The target is a Roadblock/LAMTOR2 domain-containing protein from Parachela.

Target sequence: MMTTTKATRDMLDVDESEIDEILSRIKSHKGVLGVMVLTQDGVILRSTLDDETAASYASVVHDLVSRTRHGVRDLDPGNDLSFLRIRTKKHEIMVAPDRDYLLIVIQNPNAKEGQQEVLRVRSVQESDEDSDRIPK

Starting minibinder sequence: SVMTFEEFLELLRRSSADDSPESMRALVAFLISLAGSPDDIEVEAEFSRRGASRKSPVDIIEEGLEESVAERRRRQ

The two are predicted to dock like this:
């Protein structure tokens, strides 16, 4: 009897080419700035964002989803979170939890074709004054 | 399922887990930094019953992306 136990493999049972197709299709929607797939434990499986930005969003979104799910279950144990959207003036963050994964998308819904925008988390060293400008 | 940021924070506080208040503050600070003001944050949450038929996460996201663009075109 060959041992083929791969619990991690069951969590990653989705074909890699299927995941890449899905991410590419989502990324092609108007104004999409980034797409990420996390495990339910907050581990990044896929990301279109640079590593620092991806880590920042993953940490926050995982915590947010965990807290929201607990809050919902306290109110009504038969319900579970299926979609979370956070709207700001500039961007929207959308999260669709699944049993095994979190699908996360950041979008500027006002983006115009040809407009280039890069989603980045501001570093402490970038801003002397924490302002809109970098002096020098 | 659309709620203000304050209503959303109240939902989060009802989580009685042993969560660090510091991580809650970091979460809130991050969201406010994205929006510039807590008054500019709106939260939509959808729920489904366990065992009910549901859309895939990809379908949910793609519908949400289309809705966001359509809503912004109405200039509201």

All structures and outcomes here come from computation, not from experiment.

## Mutant 1

Problem: What happens to binding if we make the replacement I60Q in the binder?

Solution: Predicted binding is roughly unchanged. In helix 3, Ile60 rests against target Phe83 and Ala96. Glutamine keeps only Phe83, so the Ala96 contact seems dispensable. The starting design remains the baseline.

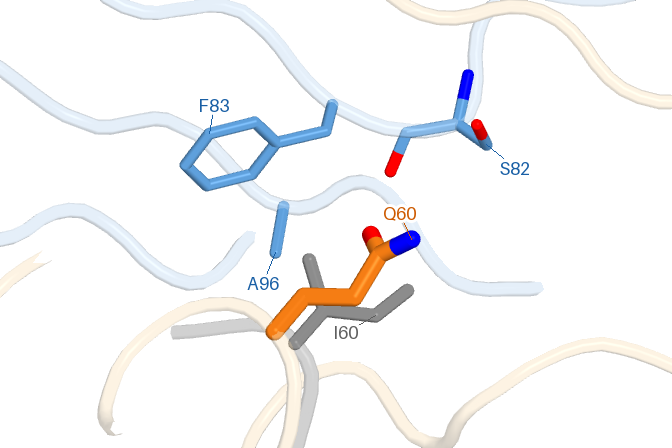
I60Q beside target Phe83 and Ala96, with the old side chain gray, the new one orange and target residues blue. The close-ups each come from a single predicted structure, whose polar contacts are dashed; the text goes by what most predictions agree on, which may be fewer bonds.

## Mutant 2

Problem: How does R72E affect recognition of the target?

Solution: Modelled recognition looks essentially the same. Arg72, in binder helix 3, forms a salt bridge with target Glu92 and hydrogen-bonds to the backbone of Thr88 and Lys89. Glutamate gives up these apparently expendable bonds but stays against target Pro109 and Asn110.

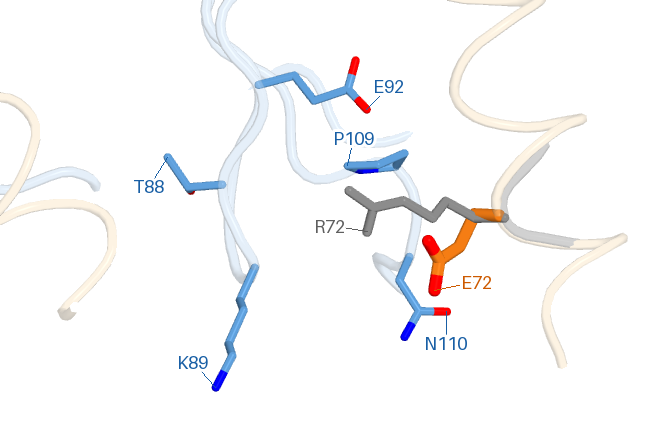
R72E with target Thr88, Lys89, Glu92, Pro109 and Asn110.

## Mutant 3

Problem: Does S16N reduce the binder's affinity?

Solution: No, predicted affinity increases. Ser16, in a binder loop, only grazes target Asp74. Asparagine lies against target Arg67 and hydrogen-bonds to its backbone and to His70. The amide's longer reach probably helps, though contacts also shift elsewhere. S16N joins the baseline.

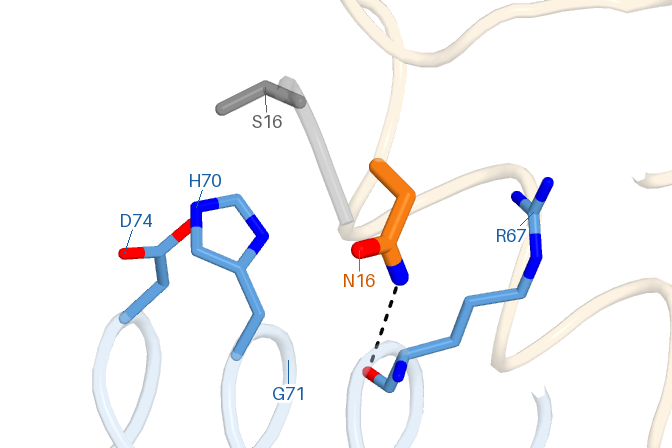
S16N with target Arg67, His70, Gly71 and Asp74.

## Mutant 4

Problem: Does E44M tend to improve or spoil binding?

Solution: It is predicted to spoil it. Glu44, in binder strand 2, holds target Arg85 through a backbone hydrogen bond and a salt bridge. Methionine keeps the backbone bond and trades the bridge for packing against target Phe83 and Arg85. Binder Gly64 and Ser68 also lose hydrogen bonds to that arginine, so a disturbed polar network may be responsible.

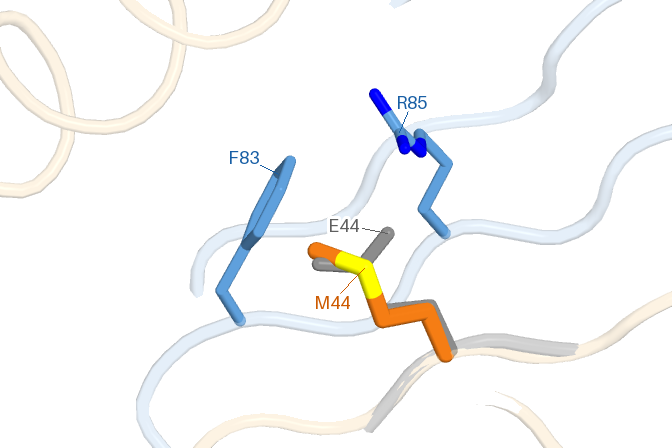
E44M with target Phe83 and Arg85.

## Mutant 5

Problem: Does S33R strengthen binding?

Solution: No, computed binding stays about the same. Ser33, in binder helix 2, hardly meets target Arg122, and arginine merely brushes Val124 and Gln125, suggesting a peripheral position.

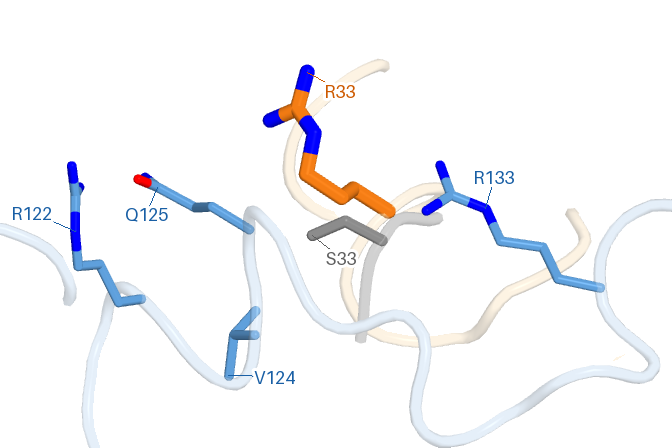
S33R with target Arg122, Val124 and Gln125.

## Mutant 6

Problem: What happens to binding if we go with L31Y?

Solution: Predicted binding gets much weaker. Leu31, in binder helix 2, sits against target Ile86, and tyrosine reaches Val60 and Leu64 as well. Despite the added contacts, its bulky ring and polar hydroxyl probably suit this hydrophobic patch poorly.

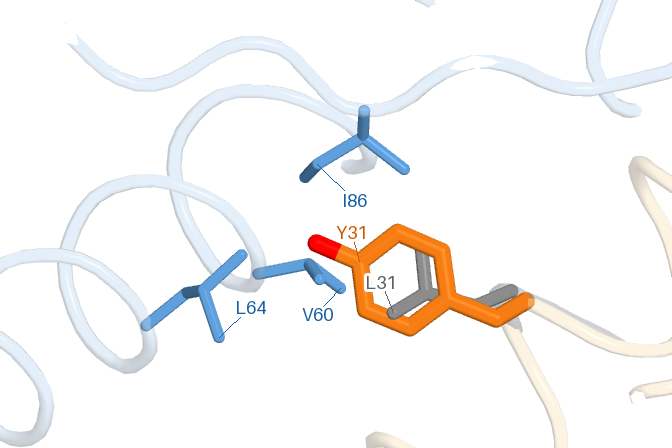
L31Y with target Val60, Leu64 and Ile86.

## Mutant 7

Problem: What does E42D do to recognition of the target?

Solution: Recognition suffers in the prediction. Glu42, in binder strand 2, pairs with the backbone of target Arg87, lies against it and forms a salt bridge with it. Aspartate keeps only the backbone bond. Its charge is the same, but it seems too short.

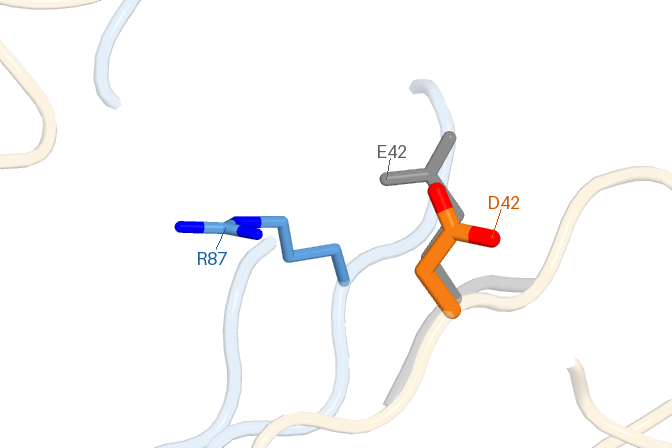
E42D with target Arg87.

## Mutant 8

Problem: Does E44P reduce affinity for the target?

Solution: Yes, predicted affinity falls sharply, and no reliable bound arrangement emerges. Proline lacks an amide hydrogen and constrains the backbone, so it probably disrupts the pairing of binder strand 2 with target Arg85.

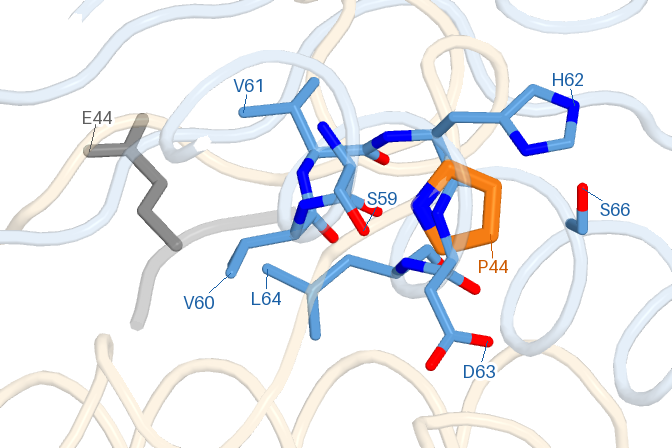
E44P, with the mutant laid onto the baseline's pose and target residues Ser59 to Leu64 and Ser66 drawn.

## Mutant 9

Problem: Is G64D likely to improve or spoil binding?

Solution: It is expected to spoil it. Gly64, in binder helix 3, hydrogen-bonds through its backbone to target Arg85. Aspartate forms a salt bridge there and touches target Phe83, but also approaches the target's negative Glu92. Repulsion or crowding may outweigh the new bridge.

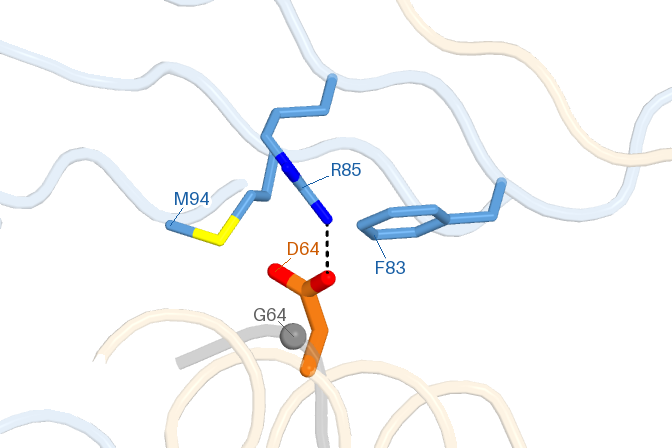
G64D with target Phe83, Arg85 and Met94.

## Mutant 10

Problem: Does L11F strengthen binding to the target?

Solution: Yes, it strengthens predicted binding. In the baseline, Leu11 of helix 1 has no consistent contact with the target. Phenylalanine reaches target Thr68, Gly71, Val72 and Leu75, plausibly filling the space that glycine leaves on the helix surface. L11F joins S16N in the baseline.

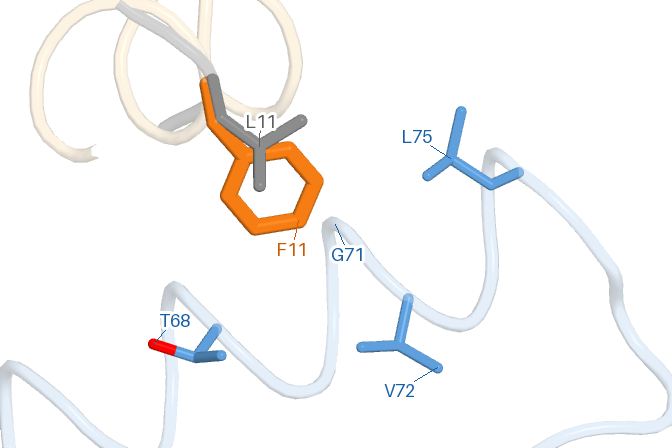
L11F with target Thr68, Gly71, Val72 and Leu75.

## Mutant 11

Problem: What happens to binding with I61A?

Solution: Modelled binding gets far weaker. Ile61, in binder helix 3, nestles among target Ile26, Met94, Ala96, Leu103 and Val105. Alanine scarcely reaches Leu103 and Val105, probably leaving this hydrophobic pocket unfilled.

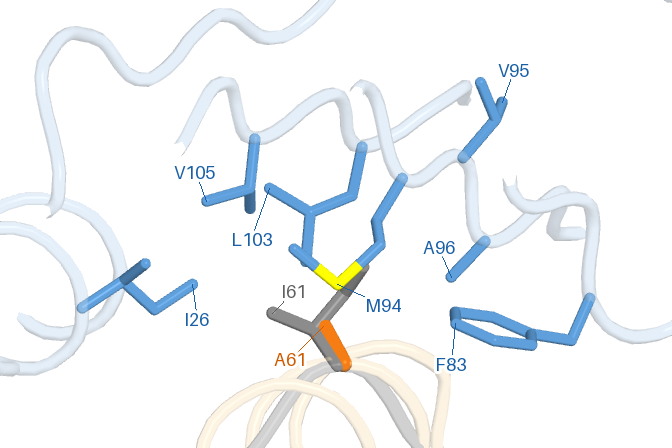
I61A with target Ile26, Met94, Ala96, Leu103 and Val105.

## Mutant 12

Problem: How does I61M bear on recognition of the target?

Solution: Predicted recognition suffers greatly. Methionine is also hydrophobic, yet of the target residues around binder Ile61 it retains only Ile26. Together with the alanine result, this suggests that the pocket needs isoleucine's branched shape as well as its bulk.

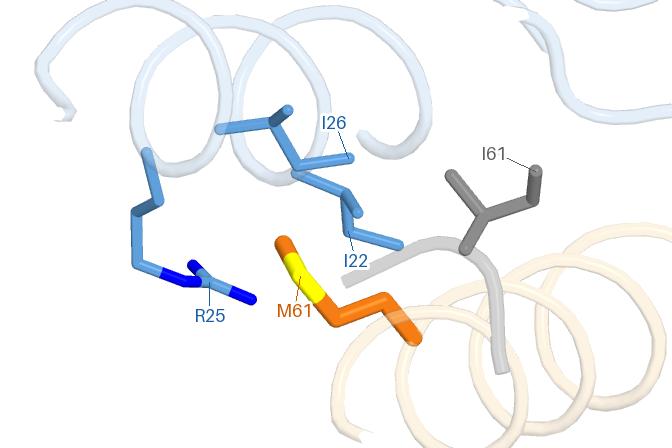
I61M, with the old binder laid onto the new pose and target Ile22, Arg25 and Ile26 drawn.

## Mutant 13

Problem: Does S48A lower the binder's affinity?

Solution: No, computed affinity seems steady. Ser48, in binder strand 2, bonds to target Asp80 backbone to backbone, which alanine can do too.

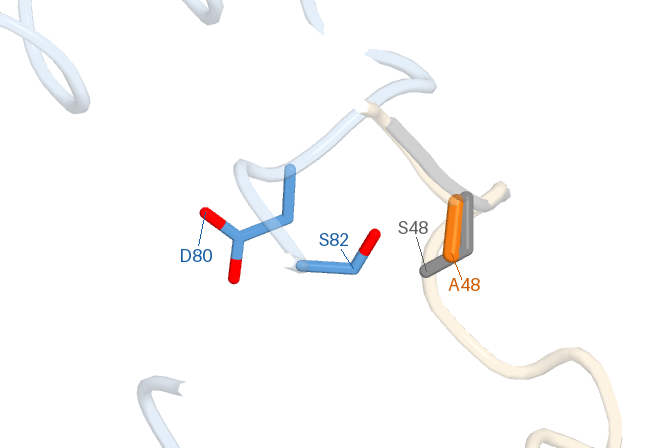
S48A with target Asp80 and Ser82.

## Mutant 14

Problem: Does the R49Y replacement tend to improve or spoil binding?

Solution: It seems to do neither in the prediction. Arg49, in binder strand 2, forms a salt bridge with target Asp76 and hydrogen-bonds to Gly78 and Asn79. Tyrosine lies against the same residues and hydrogen-bonds to Asp76, apparently an even trade.

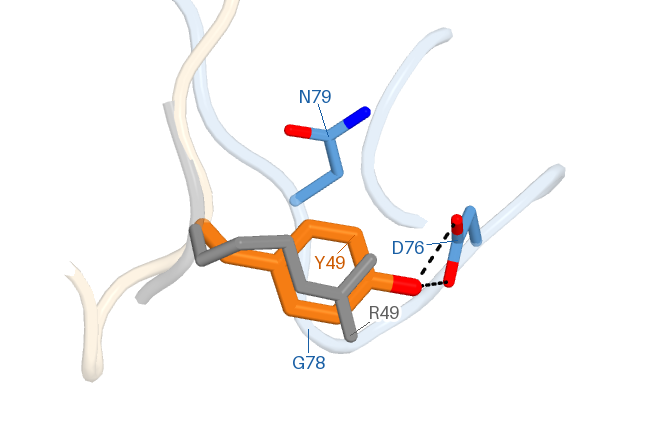
R49Y with target Asp76, Gly78 and Asn79.

## Mutant 15

Problem: Does E44N make binding stronger?

Solution: No, predicted binding stays about the same. Asparagine loses the salt bridge to target Arg85 but rests against it and keeps the backbone bond. Losing the bridge therefore cannot alone explain E44M. Unlike methionine, this polar replacement spares the nearby hydrogen bonds to that arginine, which may be the difference.

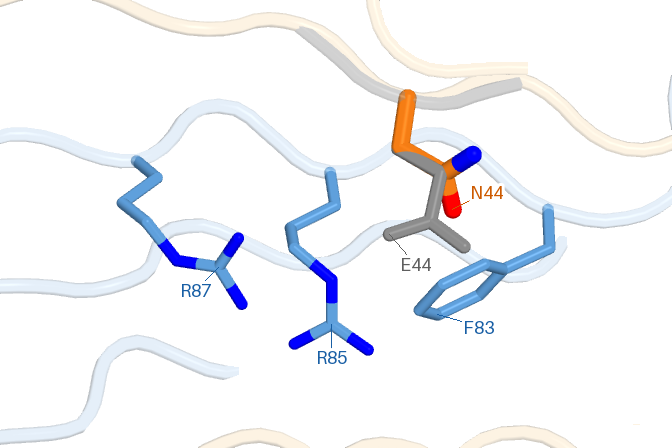
E44N with target Phe83, Arg85 and Arg87.

## Mutant 16

Problem: What happens to binding if we choose E46V?

Solution: It is predicted to be roughly unchanged. Glu46, in binder strand 2, bonds through its backbone to target Ser82 and Phe83 and leans on the latter. Valine preserves all of this, so the charge seems unnecessary.

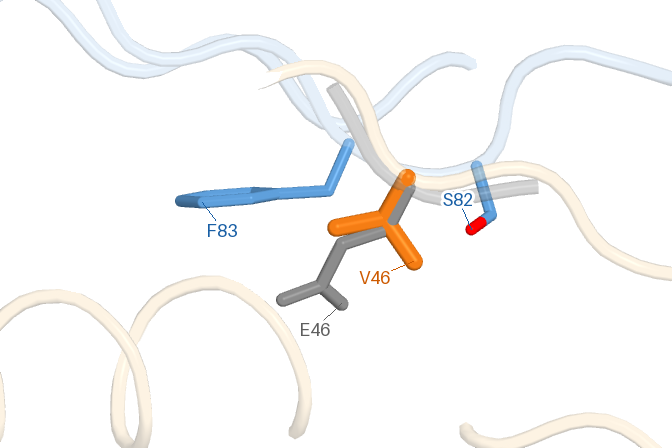
E46V with target Ser82 and Phe83.

## Mutant 17

Problem: What is the effect of S48T on recognition?

Solution: Computed recognition looks essentially the same. Threonine keeps the strand's backbone bond to target Asp80 and adds a hydrogen bond to Ser82, without evident benefit. As with alanine, the backbone appears to be what counts.

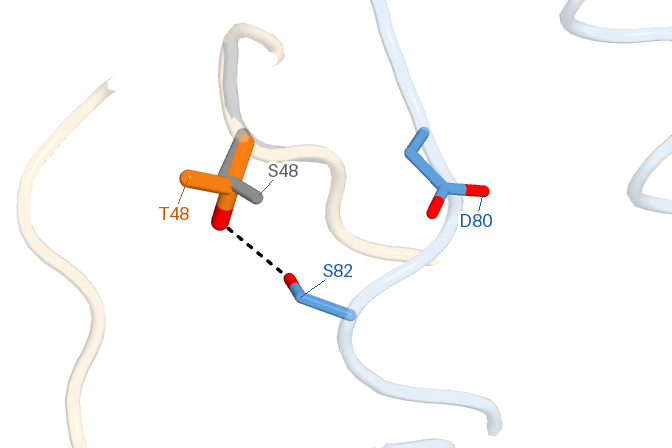
S48T with target Asp80 and Ser82.

## Mutant 18

Problem: Does E42M reduce the binder's affinity for the target?

Solution: Yes, predicted affinity decreases. Like aspartate, methionine keeps the backbone bond to target Arg87 but loses the salt bridge and packing. Neither charge without length nor length without charge seems sufficient at binder position 42.

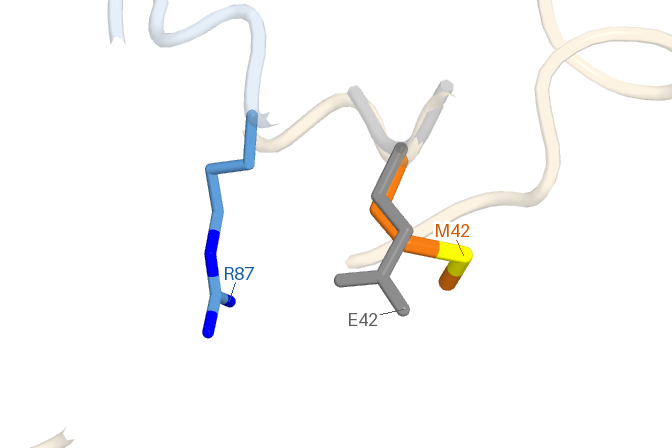
E42M with target Arg87.

## What the target wants

The best design carries only L11F and S16N, and is predicted to bind far better than the starting one.

Final sequence: SVMTFEEFLEFLRRSNADDSPESMRALVAFLISLAGSPDDIEVEAEFSRRGASRKSPVDIIEEGLEESVAERRRRQ

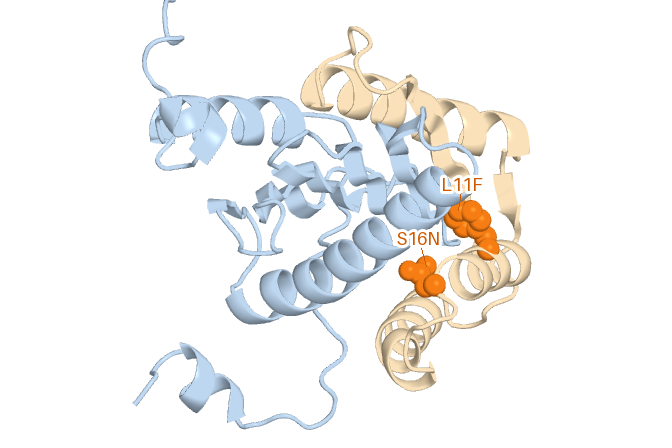
The whole final complex, with the target pale blue, the binder pale orange and the L11F and S16N side chains as orange spheres.

Against the target helix bearing Arg67 to Leu75, the predictions favor a large hydrophobic ring at binder position 11 and asparagine's polar reach at 16. Elsewhere, hydrophobic fit seems to matter more than size. Binder Ile61 is strongly preferred to alanine or methionine in the pocket around target Met94 and Leu103, as is binder Leu31 to tyrosine.

Along the target strand, the predictions favor unbroken backbone pairing through binder positions 42, 44, 46 and 48. Position 42 does best with glutamate, which reaches target Arg87. Binder position 44 accepts polar glutamate or asparagine, while methionine and especially proline are disfavored. At binder position 64, near target Glu92, glycine is preferred to aspartate. Binder positions 33, 46, 48, 49, 60 and 72 tolerate the replacements tried, with no clear predicted gain.